A nanobody against a BrnT family toxin

The surface this nanobody covers on its target, a bacterial BrnT family toxin, consists of a helix rich in phenylalanine, several strands and nearby loops carrying acidic side chains.

Target sequence: MVYKGRQITFEEACSTFFDDYAVTIEDIGHYDEQRLLTTGMSKDFRLLTVVWVESNDTFRLITAFEPTKDQQRRYEYAKRNS

Starting nanobody: QVQLVESGGALVQPGGSLRLSCAASGFTVRSAVLRWYRQAPGKEREWVAGMIFSPSFTSYEDSVKGRFTISRDDARNTVYLQMNSLKPEDTAVYYCNVRRLDGYWGQGTQVTVSS

Predicted starting complex, target first:
């Protein structure tokens, strides 16, 4: 996936989970499995939203992309109030 | 109620090894973001290592890469930090942090590497 002229690698997407200010919410879509959205700063200093699924013994990264305006606002609010 | 209890901190000579444990109750480590932090006297707390759920992705602070390994035991609901080739600069209180929607901290365990 390309964002701001650079491809988002698996490693970069995963690095968002280690941002102290990362925000995770449930994706309330109609899916066979529970999906989660994490918005956080990557190791390459860009804000990403990462879609991932949780199951018993598995984690799967579905995709990563530029945060929506609402996702970015939620991140900034959480960071400001941490 | 969530509890995280770190253990395994000790006094060790430079070049030695320690394994820290973080036993969790009231919270499942299997599907959470798992992290280790440390805080040396007079310094701010710093991130050391992180792991996300399987297939596991791990990441480390540059100064500990190749020396520290984060892992977990889902059956025991416990997170580990294996620390090898310890240096005096690694002296700190080590904290375990787990997060899914909310984040939780342990009380810390003291690691001292003698000079």

Numbering runs sequentially along each chain rather than by an antibody scheme. All structures and binding effects here are computed, not measured. Each design adds substitutions to the template, meaning the best nanobody so far, and is compared with it.

Design 1. Arg35→Trp replaces a CDR1 residue that rests against the target's Phe18. Under this substitution, interaction with the target is predicted to be disfavoured. No reliable pose emerges, perhaps because a rigid indole cannot fit where flexible arginine does. The starting nanobody remains the template.

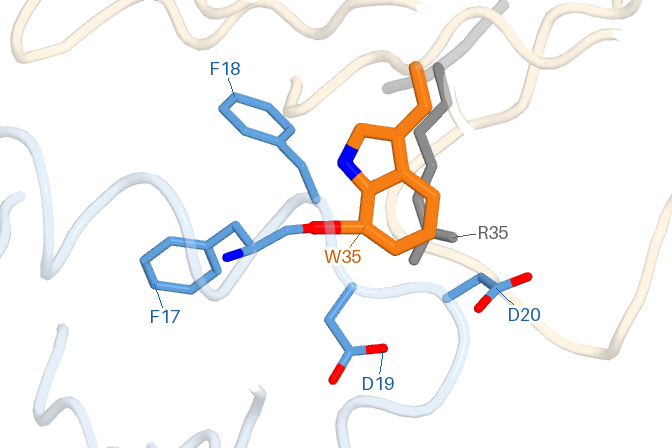
Arg35→Trp near the target's Phe17, Phe18 and Asp20, with the old side chain gray, the new one orange and target residues blue. Throughout, dashed lines are the polar contacts of just the one model drawn; only those that persist from model to model count as bonds in the text.

Design 2. Leu34→Tyr changes a CDR1 residue that grazes the target's Phe18, and Ile52→Met a CDR2 residue lying against its Phe17. With both included, the binder is expected to underperform the template, which stays. Its placement is uncertain. Tyrosine's bulk or methionine's flexibility could be responsible.

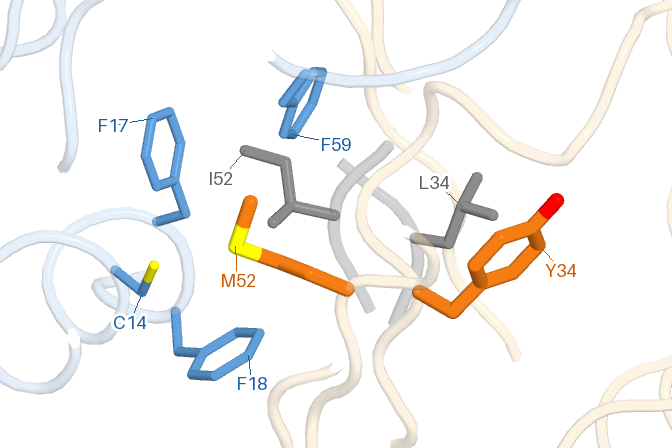
Leu34→Tyr and Ile52→Met with the target's Cys14, Phe17, Phe18 and Phe59.

Design 3. Gly50→Phe and Ser54→Val enlarge two CDR2 residues, the first brushing the target's Phe18, the second its Thr58 and Phe59. The prediction is a regression, and both are dropped. With no dependable pose to inspect, crowding at either site is only a guess.

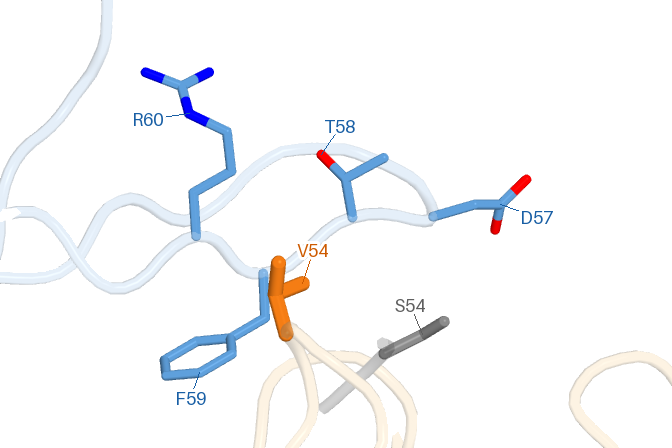
Ser54→Val, laid onto the earlier design's pose, beside the target's Asp57 to Arg60.

Design 4. Arg30→Tyr removes a CDR1 salt bridge to the target's Asp57, while Phe53→Tyr adds a hydroxyl to a CDR2 ring lying against its Asp57, Thr58 and Phe59. The pair is predicted to lower affinity and is not kept. The complex is unresolved, though losing a positive charge beside an aspartate is one plausible cost.

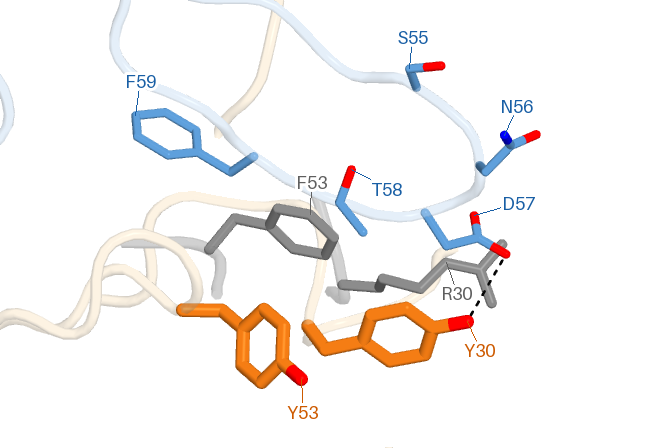
Arg30→Tyr and Phe53→Tyr near the target's Asp57, Thr58 and Phe59.

Design 5. Ser31→Ala in CDR1 removes a hydroxyl from a residue hydrogen-bonded to the target's Glu54. Pro55→Tyr in CDR2 replaces a residue that only skims its Phe59. Together they appear beneficial to modelled binding and enter the template.

Ala31 sits against the target's Asp57 and Thr58. Tyr55 meets its Phe10, Phe59 and Leu61 and hydrogen-bonds to the Leu61 backbone. The binder's Val33 and Ser54 also gain contact with Phe59, Ser54 bonding to its backbone, while Phe53 lets go of it. Fuller coverage of this hydrophobic patch probably helps, although the two substitutions share the result.

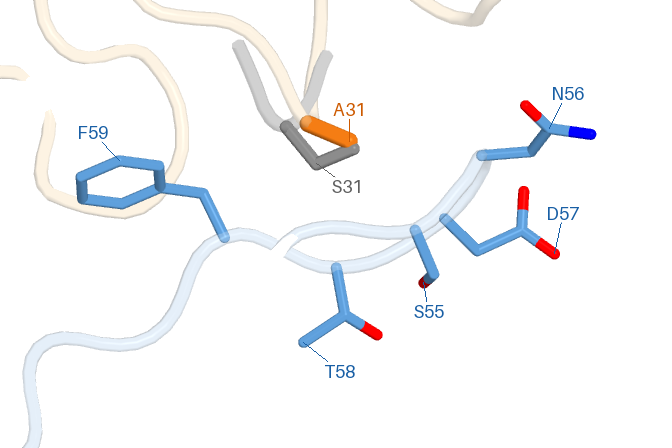
Ser31→Ala near the target's Asp57, Thr58 and Phe59, with the old binder laid onto the new pose.

Design 6. Ala31→Asn enlarges the residue against the target's Asp57 and Thr58, and Leu101→Pro replaces a CDR3 side chain covering its Thr24, Ile25 and Leu36. The computed effect on binding is unfavorable, so the template stands. The binder finds no convincing position. Asparagine may be too big, or proline may bend the loop and sacrifice leucine's hydrophobic reach.

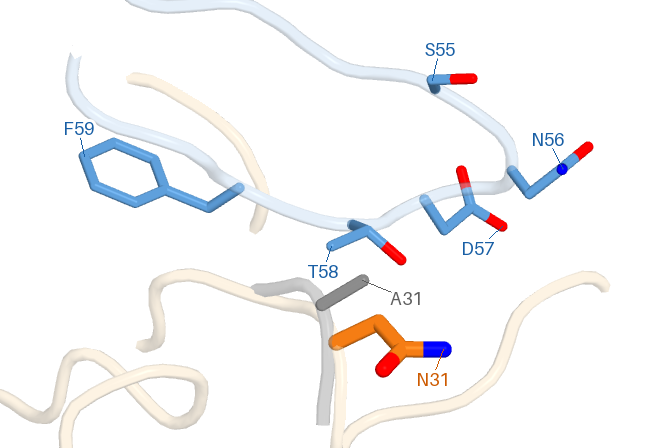
Ala31→Asn beside the target's Asp57, Thr58 and Phe59.

Design 7. In CDR1, Gly26→Arg alters a position without steady target contact, and Val33→Thr one touching the target's Phe17 and Phe59. Interaction is predicted to suffer, and neither is retained. Arg26 finds no partner, and Thr33 keeps only Phe17. Binder residues Ala31, Arg35 and Leu101 each lose a contact too. A hydroxyl may suit these aromatic rings less than a methyl does, but Arg26 could also contribute.

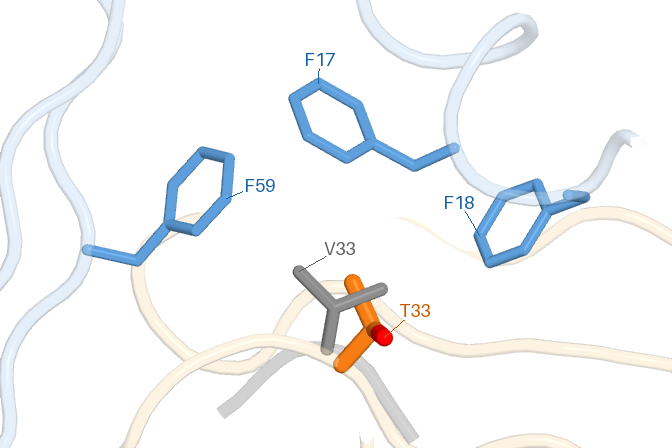
Val33→Thr with the target's Phe17, Phe18 and Phe59.

Design 8. Val29→Ile lengthens a CDR1 residue with no lasting target contact. Arg99→Lys changes a CDR3 residue now only grazing the target's Ala22, Thr24 and Trp52. With both, the binder is expected to outbind the template, and it becomes the new one. Ile29 still makes no steady contact, while Lys99 hydrogen-bonds to the Ala22 backbone. That bond may help, as might better packing within the nanobody around Ile29.

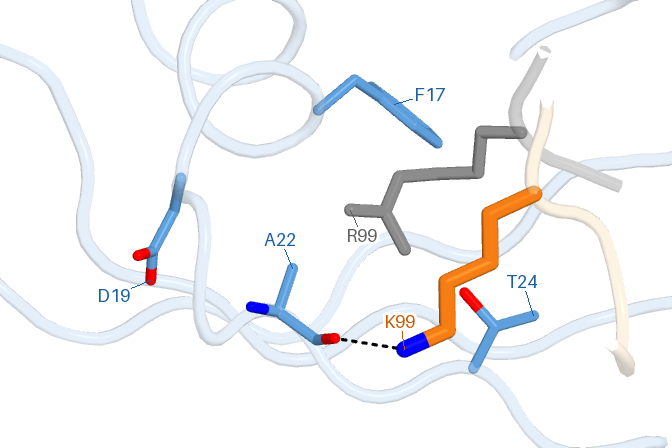
Arg99→Lys near the target's Phe17, Ala22 and Thr24.

Design 9. Ala31→Tyr replaces a methyl set against the target's Glu54, Asp57 and Thr58, and Gly50→Trp a residue just reaching its Phe18. The prediction is a large regression, and both are discarded. No trustworthy pose forms. Both designs with a ring at binder position 50 fare badly, suggesting limited room, though neither tests it alone.

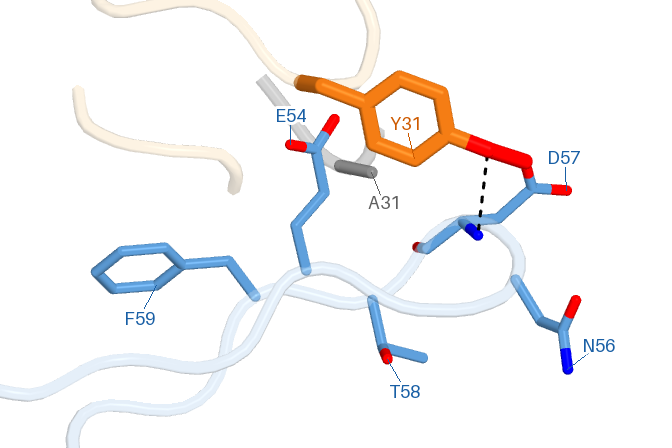
Ala31→Tyr beside the target's Glu54, Asp57 and Thr58.

Design 10. Ala31→Ser restores the original residue where alanine touches the target's Glu54, Asp57 and Thr58. It is predicted to roughly preserve affinity, and alanine stays. Serine keeps the Asp57 and Thr58 contacts. Either small residue seems acceptable, which points to Tyr55 as the likelier source of the gain in design 5.

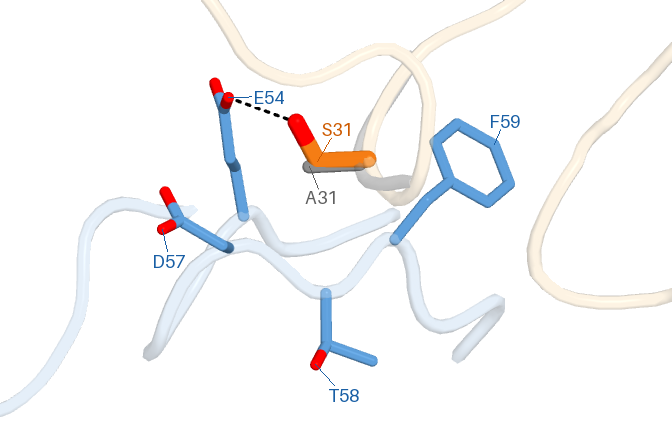
Ala31→Ser with the target's Glu54, Asp57 and Thr58.

Design 11. In CDR1, Thr28→Leu changes a residue resting on the target's Asp57, and Leu34→Ile one at the fringe of its Phe18. The pair appears inconsequential for modelled binding and is left out. Leu28 just brushes the target's Asn56 and Asp57, and Ile34 has no steady contact, so both positions look peripheral.

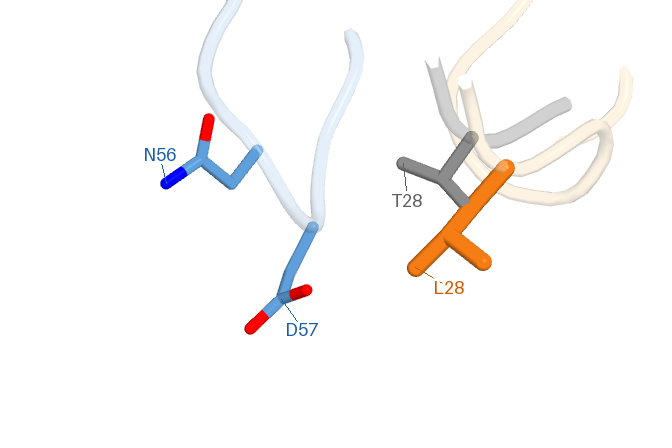
Thr28→Leu near the target's Asn56 and Asp57.

Design 12. Phe53→Val shrinks a CDR2 side chain that by now has no steady target contact. The computed effect on binding is strongly favorable, and Val53 joins the template.

Valine makes no steady contact either, but two backbone-to-backbone hydrogen bonds appear: binder Arg30 to target Phe59, and binder Ala31 to target Asp57. Meanwhile, the binder's Ala31, Ile52 and Arg100 stop packing against the target's Thr58, Phe18 and Glu54, respectively. Removing the ring probably lets CDR1 settle along the target strand, an indirect effect of a single substitution.

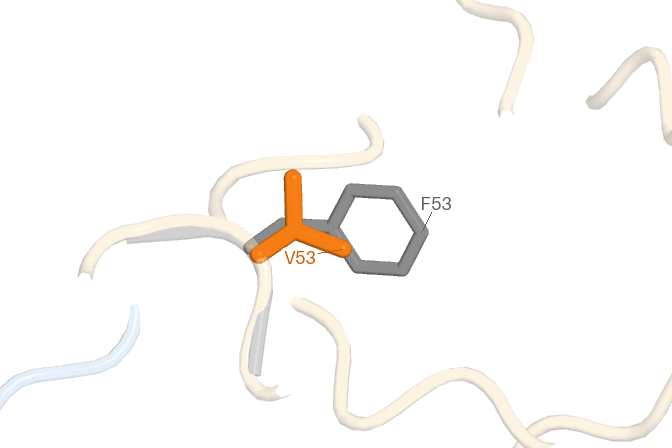
Phe53→Val, with no target residue close enough to be drawn.

Design 13. Thr28→His replaces a CDR1 residue now making only glancing contact with the target's Asp57. Interaction is predicted to be essentially unaffected, so threonine stays. His28 leans on Asp57 and hydrogen-bonds to it, and the binder's Ala31 regains the target's Thr58. A bond at this edge may do little more than replace one to water.

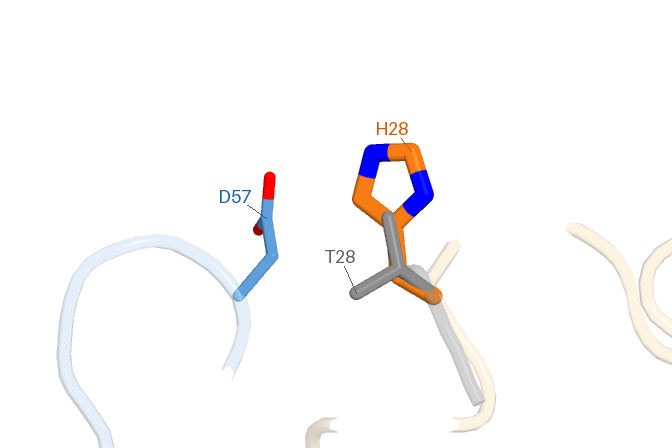
Thr28→His beside the target's Asp57.

Design 14. Met51→Ile changes a CDR2 residue that skims the target's Phe18. Arg100→Thr removes a CDR3 side chain that lies on the target's Leu36 and Trp52, hydrogen-bonds to Gln34 and forms a salt bridge with Glu54. With both, the binder is expected to fall short of the template, which is retained.

Ile51 stays marginal, and Thr100 holds none of arginine's partners. The binder's Ala31 gains the target's Thr58 but loses its backbone bond to Asp57, while Lys99 regains its bond to Ala22. Losing arginine's reach and charge is the likelier cause, although it is not isolated.

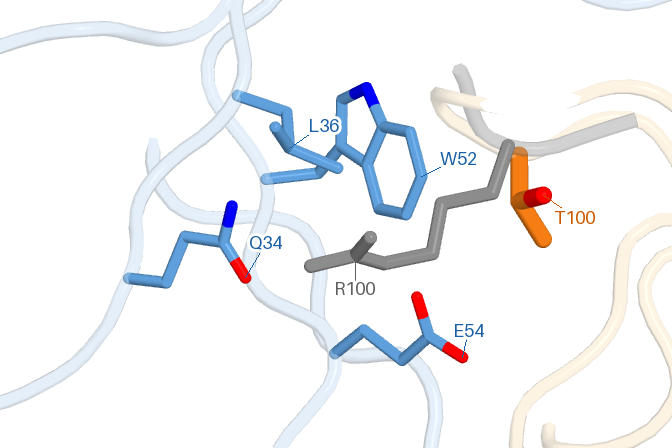
Arg100→Thr with the target's Gln34, Leu36, Trp52 and Glu54.

Design 15. Ser54→Leu replaces the CDR2 residue that touches the target's Phe59 and bonds to its backbone. Lys99→Tyr replaces a CDR3 residue currently just within reach of its Ala22. The prediction is a steep regression, and neither is adopted.

Tyr99 meets the target's Phe17, Thr38 and Trp52 and hydrogen-bonds to Thr24. However, Leu54 hardly reaches Phe59, and both CDR1 backbone bonds vanish. Either larger side chain may push the binder off the strand, at a cost the new contacts do not repay.

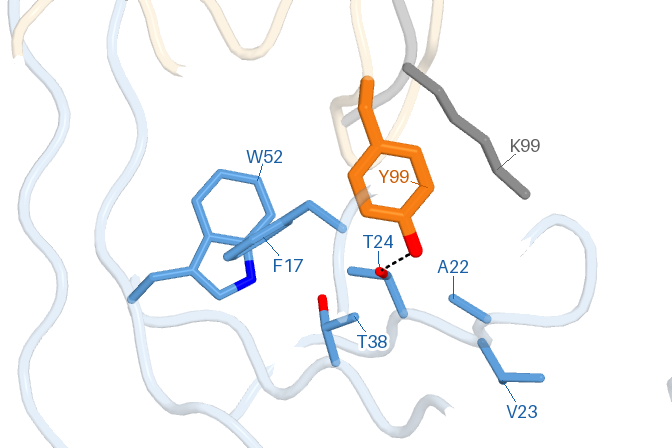
Lys99→Tyr among the target's Phe17, Thr24, Thr38 and Trp52.

Design 16. Tyr55→Asn removes the CDR2 ring that covers the target's Phe10, Phe59 and Leu61, at a position also hydrogen-bonded to the Leu61 backbone. It is predicted to lower affinity sharply, and tyrosine stays. No credible pose remains. Short, polar asparagine presumably cannot cover this hydrophobic patch.

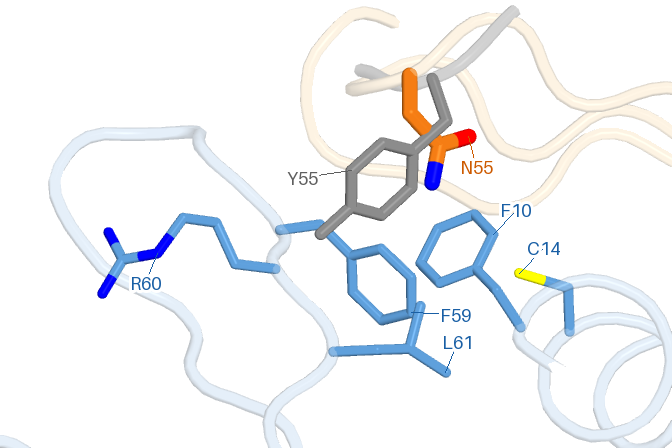
Tyr55→Asn near the target's Phe10, Phe59 and Leu61.

The best overall is design 12, carrying Val29→Ile, Ser31→Ala, Phe53→Val, Pro55→Tyr and Arg99→Lys. Its interface is confidently modelled, and its predicted binding is far better than the starting nanobody's.

Final nanobody: QVQLVESGGALVQPGGSLRLSCAASGFTIRAAVLRWYRQAPGKEREWVAGMIVSYSFTSYEDSVKGRFTISRDDARNTVYLQMNSLKPEDTAVYYCNVKRLDGYWGQGTQVTVSS

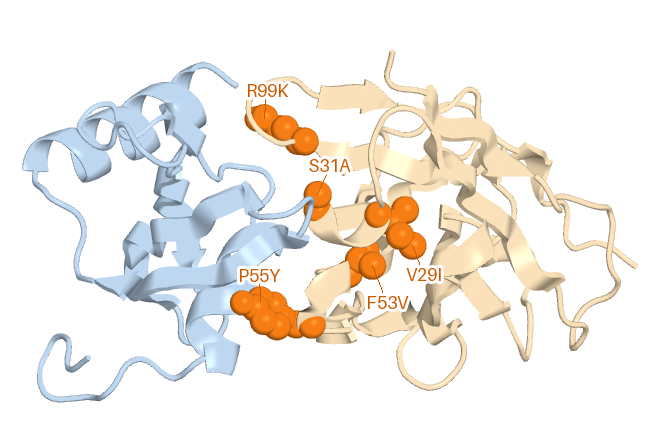
The final complex, with the target pale blue, the binder pale orange and side chains that differ from the start as orange spheres.

The predictions favor a binder that covers this target's hydrophobic residues while pairing with its exposed backbone. The clearest preferences are tyrosine at binder position 55, over the target's Phe10, Phe59 and Leu61, and compact valine at 53. Small residues at 31 and 54 accompany backbone bonds to the target's Asp57 and Phe59.

In the favored model, the binder's Val33, Trp47, Ile52 and Phe57 supply nonpolar cover for the target helix around Cys14, Phe17 and Phe18, and its Tyr37 bonds to the target's Asp20. CDR3 offers long, positive Arg100 to the target's Glu54 and hydrophobic Leu101 to its Ile25 and Leu36.

The predictions argue against tryptophan at binder position 35 and a short polar residue at 55. Less certainly, since these changes come in pairs, they discourage bulk at 31, 50 and 54, polarity at 33, and shortening 100 or 101. Extra contacts at the rim, as at position 28, are expected to add little.